# Mutating a minibinder against a Pseudonocardia DUF1871 domain-containing protein

Target sequence: MAEHRGGDTTSARATAIRALLNEWDFIGVVPHGVRDEYDCLILELGEHLDRGAGADEVQAYLSAELVTHFGLSGGRTPAGDEFVVGLLALGT

Starting binder: SFEEAFEELKRLAEKFKDHHPHLSKYIIEKIEEIPEIREEVERVIEEMKKKKPFEELDPNKVEDIQLYLELLKKLLDVIAEYEASQ

In silico complex, binder last:
Amino acid sequence: MAEHRGGDTTSARATAIRALLNEWDFIGVVPHGVRDEYDCLILELGEHLDRGAGADEVQAYLSAELVTHFGLSGGRTPAGDEFVVGLLALGT
Amino acid sequence: SFEEAFEELKRLAEKFKDHHPHLSKYIIEKIEEIPEIREEVERVIEEMKKKKPFEELDPNKVEDIQLYLELLKKLLDVIAEYEASQ
Repeated sequence: MAEHRGGDTTSARATAIRALLNEWDFIGVVPHGVRDEYDCLILELGEHLDRGAGADEVQAYLSAELVTHFGLSGGRTPAGDEFVVGLLALGT
Repeated sequence: SFEEAFEELKRLAEKFKDHHPHLSKYIIEKIEEIPEIREEVERVIEEMKKKKPFEELDPNKVEDIQLYLELLKKLLDVIAEYEASQ
């Protein structure tokens, strides 16, 4: 059965999360017109905001997803740190 | 041959469909649209097969997901270089 990926993405918050993910664009696909590569992260990031997760918890989630889902070597970057700041600002 | 290499790529994309489905689709469609890059695409595919045969790649292994993304990024670079020259 389908996983929790690709759920309803029409909420104002989901739209904002997608925009931040596409701004980060850690794979570099948005200039080619691929704007849905990161949609699988939207619901879980929203859940982090709902329970008031802090930056360290969001960073841990993202580091794990970058490695195990996206196949990146992981590690924090300034662009990823900016994403986390912008994401947490949505929860205020 | 390019045709054989490209069929292997399409099979690999189906095997890894849960990890980069939108990027994979974009790359495959672009390769079909741009015959001018086929020799370089074949070269990239054959280079990556030397690291690990595609039939041995396992989408449940992190190291193999990393190899798949490396392949996709190399192919994306080929497409981007061609498009920048147009």

All structures and outcomes below were computed, and none was confirmed by experiment.

## Round 1: D18N/Q66H

So, D18N/Q66H versus the starting design: they were predicted to bind about the same. In binder helix 4, His66 kept glutamine's contact with target Gly71 and added a hydrogen bond to its backbone. In helix 1, residue 18 only grazed target His69 as either Asp or Asn. The new bond brought no evident benefit, and the starting design remained the running best.

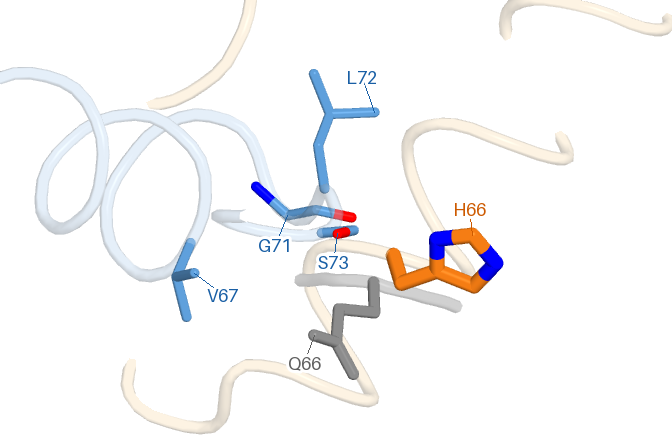
Q66H, with the old side chain gray, the new one orange, and target Val67, Gly71, Leu72 and Ser73 blue. Only one of the repeated predictions is pictured each time, with dashes for its possible hydrogen bonds; the text counts only contacts that most of the models share.

## Round 2: H19N/Y26F

Due to H19N/Y26F, the modelled interaction was reinforced. In binder helix 1, Asn19 preserved histidine's hydrogen bond to the backbone of target His69, and the backbones of binder residues 18 and 19 now bonded to His69 too. In helix 2, Phe26 gave up tyrosine's hydrogen bond to target His32 but still lay against His32 and Val34.

The shorter asparagine may have let the helix settle closer, though neither mutation was tested alone. Both were carried forward.

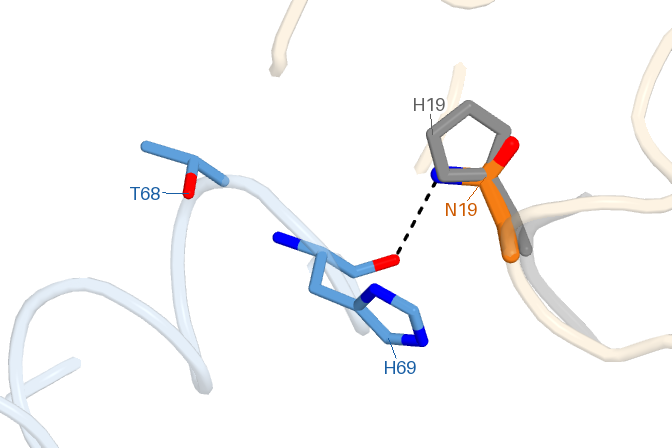
H19N beside target Thr68 and His69.

## Round 3: Q66S

For Q66S, the direction of predicted binding was sharply upward. Binder Gln66 had rested against target Gly71, whereas serine hydrogen-bonded to that residue's backbone, and neighbouring binder Ile65 gained contact with target Phe70.

Histidine had also bonded there without evident benefit, so size probably mattered. Glycine leaves its backbone exposed, and a short polar side chain can reach it without holding the helix away. Ser66 joined the running best.

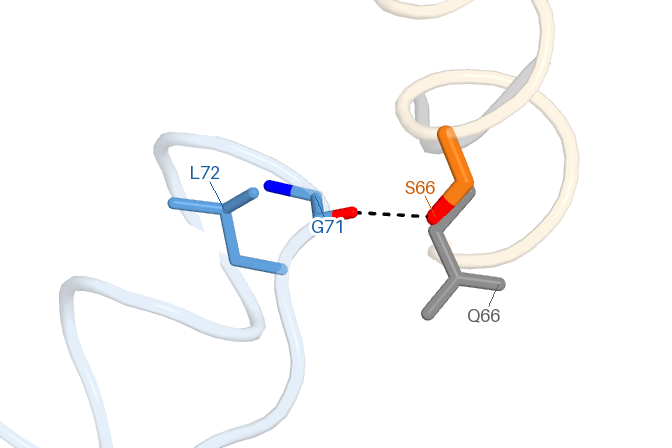
Q66S with target Gly71 and Leu72.

## Round 4: H20F

The computed verdict on H20F was greatly improved binding. In the loop between binder helices 1 and 2, His20 had touched target Phe70 and hydrogen-bonded to its backbone and to target Glu37. Phenylalanine lost those bonds and nestled against target Ile27 and Phe70.

This greasy patch apparently rewarded hydrophobic contact more than bonds from a polar ring, which is costly to pull out of water. The mutation was kept.

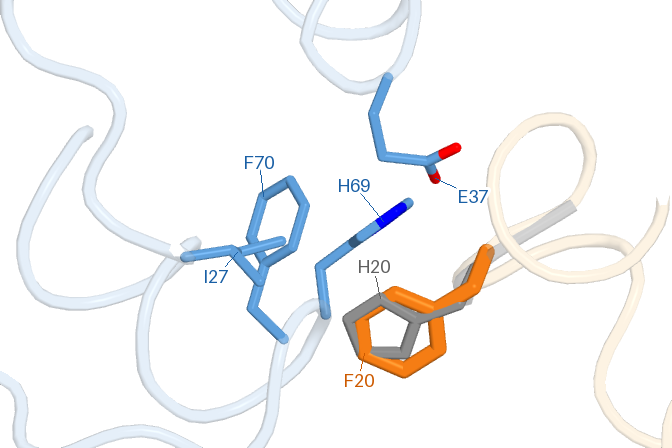
H20F among target Ile27, Glu37, His69 and Phe70.

## Round 5: F20G/I65V

Honestly, F20G/I65V looked like a big step backward in the prediction. Binder Phe20 had covered target Ile27 and Phe70, while Ile65 in helix 4 met target Phe70 and Gly71. The mutant could not be placed reliably, so its contacts were unknown.

Removing the ring, loosening the loop and shortening residue 65 could all have contributed. Both mutations were dropped.

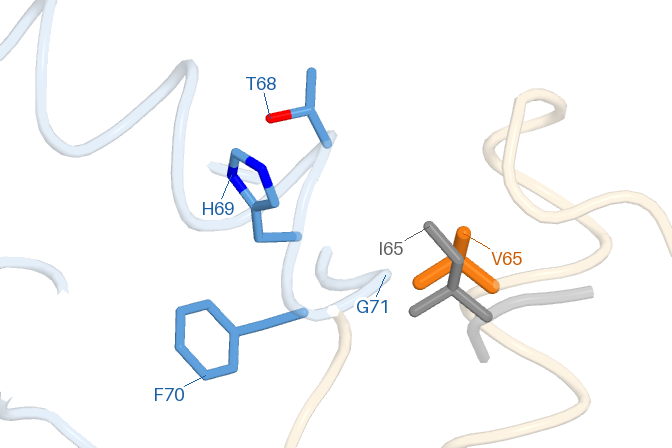
I65V with target Thr68, His69, Phe70 and Gly71.

## Round 6: F26L

When F26L was introduced into the running best, predicted binding held steady. Binder Leu26 still reached target Val34 but no longer His32, and binder Leu23 lost its packing against target Glu37. An aromatic ring seemed dispensable here, perhaps because leucine still offered the valine a nonpolar partner. Phe26 stayed.

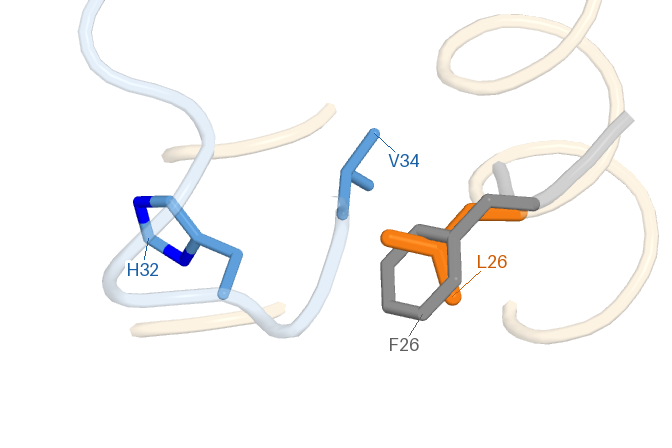
F26L next to target His32 and Val34.

## Round 7: L23S/K73Q

So, L23S/K73Q against the running best: computed binding was about equal. In binder helix 2, Ser23 traded leucine's packing with target Val29 and Glu37 for a hydrogen bond to Glu37, keeping the existing backbone bond. In helix 4, Gln73 bonded to the backbone of target Ile27 as lysine had, but without the packing.

Binder Val62 and Leu69 picked up target Gly71 and Ile27, respectively, possibly offsetting the losses. Neither mutation was kept.

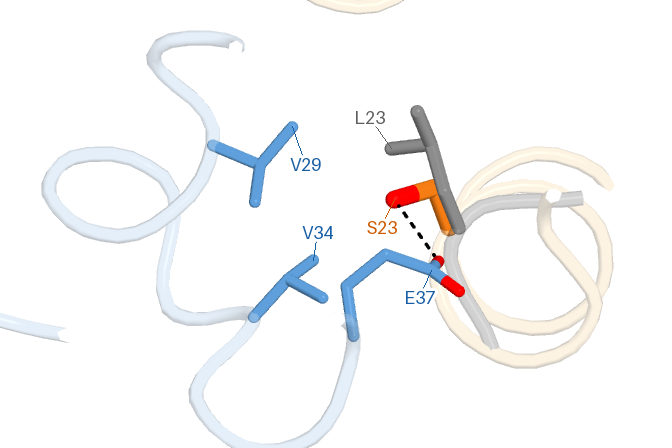
L23S near target Val29, Val34 and Glu37.

## Round 8: D18Y

D18Y left the predicted interaction undisturbed. Before and after, binder residue 18 hydrogen-bonded to target His69 through its own backbone, which probably explained why swapping a small acid for a large aromatic mattered so little. Asp18 was retained.

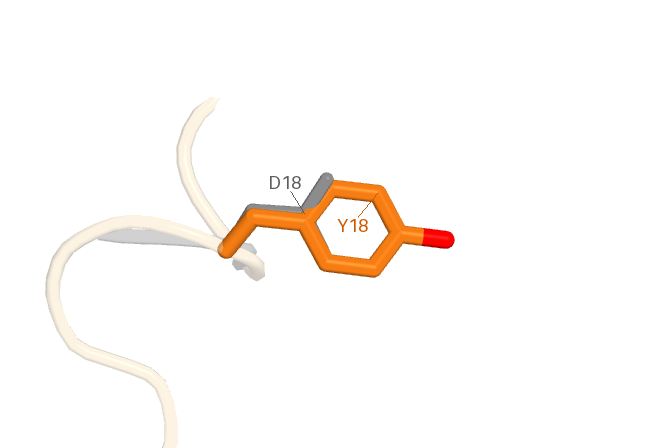
D18Y, with no target residue near enough to be drawn.

## Round 9: L23F/K73R

In summary, L23F/K73R moved modelled binding in neither direction. Binder Phe23 kept leucine's contacts with target Val29 and Glu37 and extended to Ile27. Binder Arg73 held the bond to that isoleucine's backbone but stopped leaning on the residue. The changes may have cancelled, or each may have been minor. The running best stood.

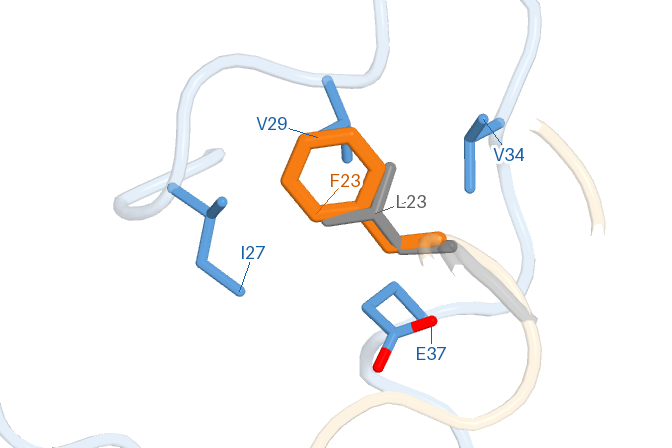
L23F with target Ile27, Val29, Val34 and Glu37.

## Round 10: L23M/I65M

The verdict on L23M/I65M was greatly reduced predicted binding. Binder Met23 added target Ile27 to leucine's contacts, and binder Met65 spread beyond target Phe70 and Gly71 to Thr68 and His69.

Broader contact did not explain the loss. A long, flexible methionine might have fitted poorly where a compact, branched residue had sat, but this round could not say at which position. The pair was discarded.

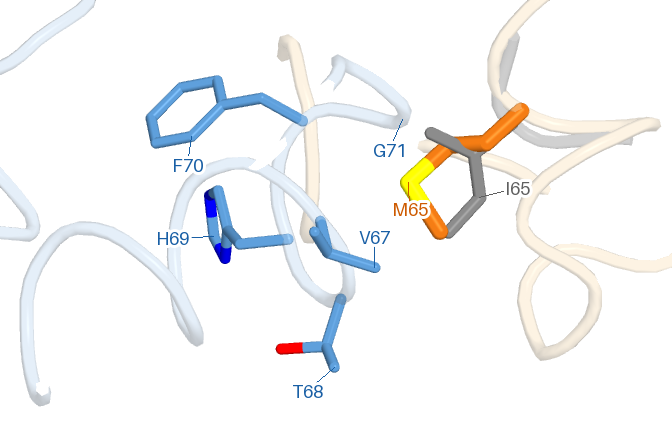
I65M alongside target Val67, Thr68, His69, Phe70 and Gly71.

## Round 11: F20Y

Honestly, the F20Y mutant looked like a wash in the model. Binder Tyr20 stayed against target Ile27 and Phe70, reached Glu37 and hydrogen-bonded to the Phe70 backbone. Binder Val62 gained target Gly71, while binder Leu69 switched from target Leu72 to Ile27.

The shared ring presumably did the useful work, with the hydroxyl's bond only repaying its removal from water. Phe20 remained.

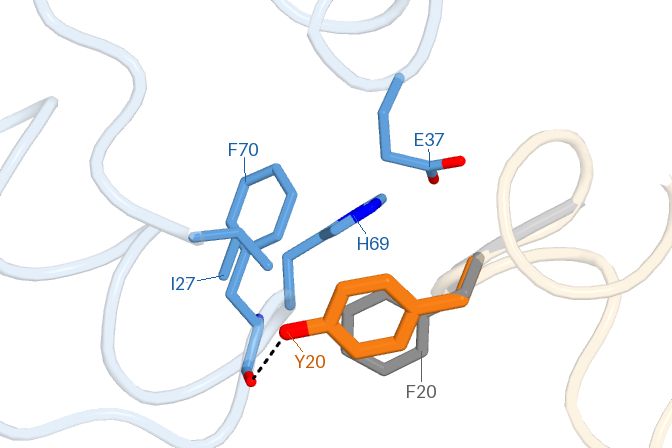
F20Y amid target Ile27, Glu37, His69 and Phe70.

## Round 12: N19S

When N19S went into the running best, predicted binding declined. Binder Ser19 still bonded to the backbone of target His69, but the bond from its own backbone disappeared, as did binder Leu23's packing with target Glu37.

The original histidine had lacked that backbone bond too, suggesting that asparagine's length and amide positioned this end of helix 1 particularly well. Asn19 was kept.

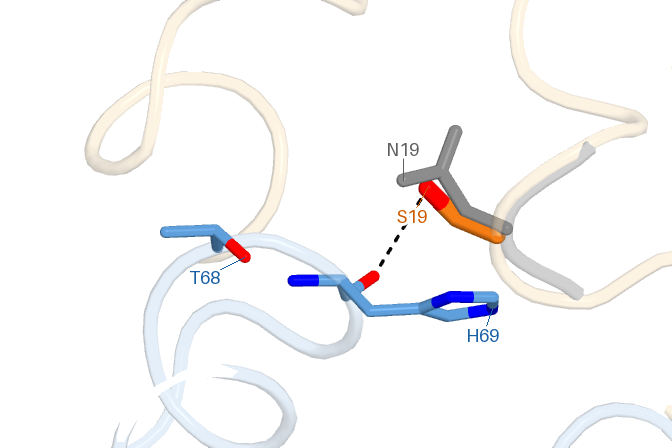
N19S beside target Thr68 and His69.

## Round 13: F20M

So, F20M versus the running best: expected binding was much the same. Binder Met20 covered target Ile27 and Phe70 as the ring had and also touched Glu37, which lost its packing with binder Leu23. The site therefore seemed to want hydrophobic bulk, aromatic or otherwise. Phe20 stayed in place.

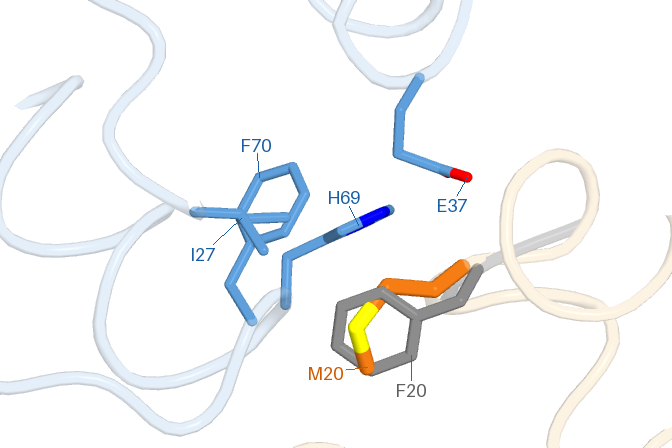
F20M with target Ile27, Glu37, His69 and Phe70.

## Round 14: P21K/H22K

Due to P21K/H22K, the computed interaction was undermined. At the start of binder helix 2, residue 21 merely brushed target Glu37 in either form. Binder Lys22 stayed against target Asp36 and Glu37 and formed a salt bridge with Asp36, but lost histidine's hydrogen bond to Asp36 and its backbone bond to Glu37. Binder Val62 gained target Gly71.

Exposed salt bridges often contribute little, and proline may have steadied the helix's first turn. Neither mutation was carried forward.

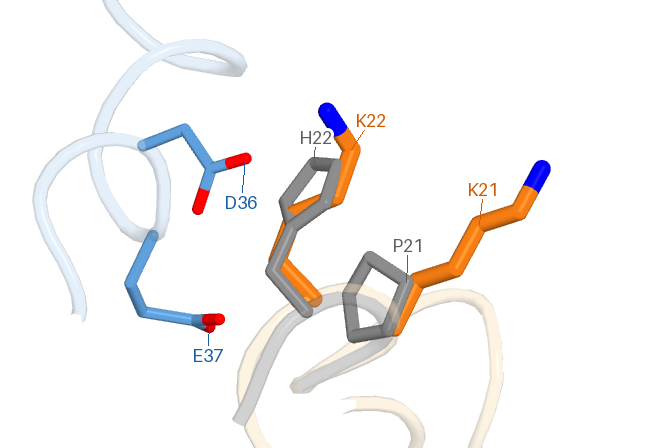
P21K/H22K near target Asp36 and Glu37.

## Round 15: V62I/L69F

For V62I/L69F, the direction of predicted binding was downward. In binder helix 4, Ile62 touched target Val67 just as valine had, while Phe69 kept target Leu72 and added Ile27. However, binder Lys73 lost its bond to the Ile27 backbone, and binder Leu23 its packing with target Glu37.

Extra bulk may have nudged the helix out of position, though the two effects could not be separated. Both mutations were dropped.

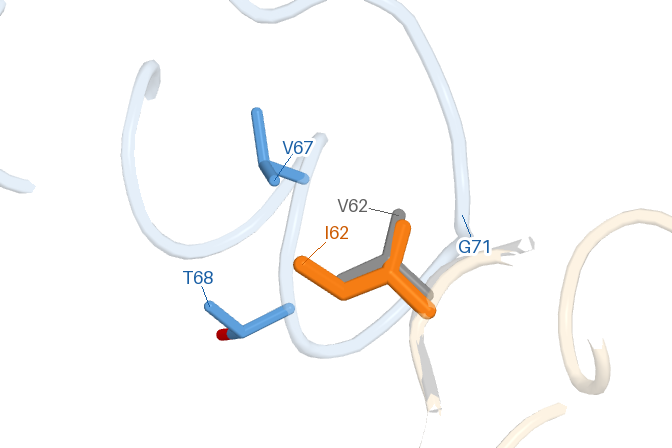
V62I with target Val67, Thr68 and Gly71.

## Round 16: D18H

The modelled verdict on D18H was essentially unchanged binding. Like aspartate and tyrosine, binder His18 bonded to target His69 through the main chain, again suggesting that its side chain mattered little. Asp18 stayed.

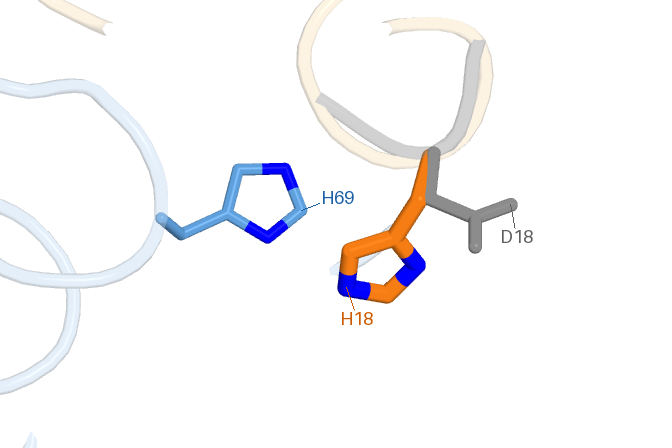
D18H next to target His69.

## Round 17: F20Y/H22K

Honestly, F20Y/H22K looked like a tie in the prediction. Binder Tyr20, Val62 and Leu69 repeated their changes from round 11, and binder Leu23 lost its packing with target Glu37. Binder Lys22 lay against target Asp36 and Glu37 without bonding to Asp36, but this time kept its backbone bond to Glu37.

Lysine was thus tolerable here, hinting that round 14 had suffered from losing the proline or that backbone bond, although Tyr20 complicated the comparison. The running best was unchanged.

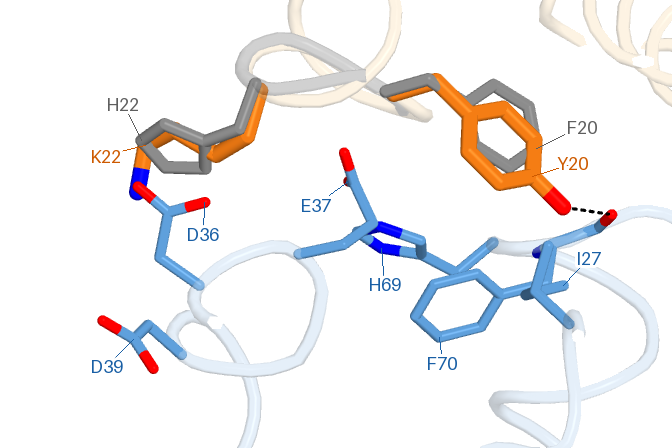
F20Y/H22K with target Ile27, Asp36, Glu37, Asp39, His69 and Phe70.

## Round 18: L23M

When L23M was introduced alone, predicted binding held steady. As in round 10, binder Met23 kept target Val29 and Glu37 and added Ile27. That pointed to I65M, alone or in combination, as the likely source of the earlier large loss. Leu23 was retained.

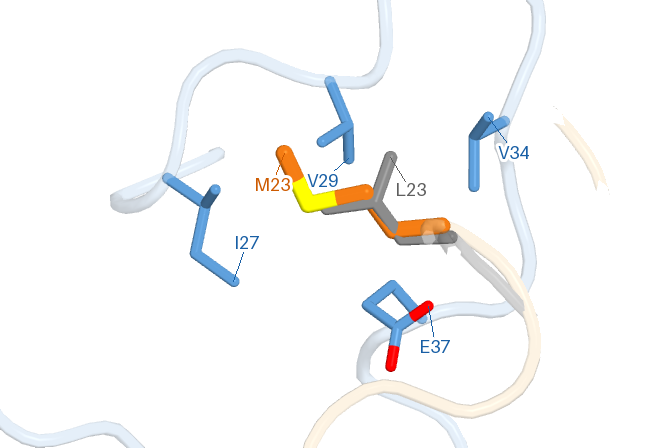
L23M among target Ile27, Val29, Val34 and Glu37.

## The design carrying H19N/H20F/Y26F/Q66S

The overall best was the design from round 4, predicted to bind far better than the start and modelled with a confident interface.

Final binder: SFEEAFEELKRLAEKFKDNFPHLSKFIIEKIEEIPEIREEVERVIEEMKKKKPFEELDPNKVEDISLYLELLKKLLDVIAEYEASQ

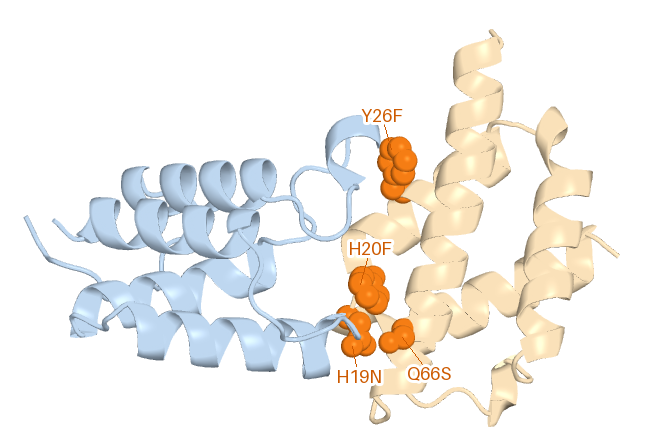
The whole final complex, with the target pale blue, the binder pale orange and the H19N/H20F/Y26F/Q66S side chains as orange spheres.

## What this target wants from a binder

The predictions most clearly favored a sizeable hydrophobic residue at binder position 20 (Phe, Tyr or Met) against target Ile27 and Phe70, and a small serine at binder position 66 bonding to the backbone of target Gly71. They also favored binder Asn19 at target His69, binder Ile65 over target Phe70 and Gly71, and backbone bonds from the start of helix 2 to target Glu37, probably supported by binder Pro21.

Binder positions 18, 23, 26 and 73 were more forgiving, and extra contacts alone did not assure a gain. The predictions argued against serine at 19, methionine at 65, shrinking 20 and 65 together, enlarging 62 and 69 together, and placing lysines at both 21 and 22.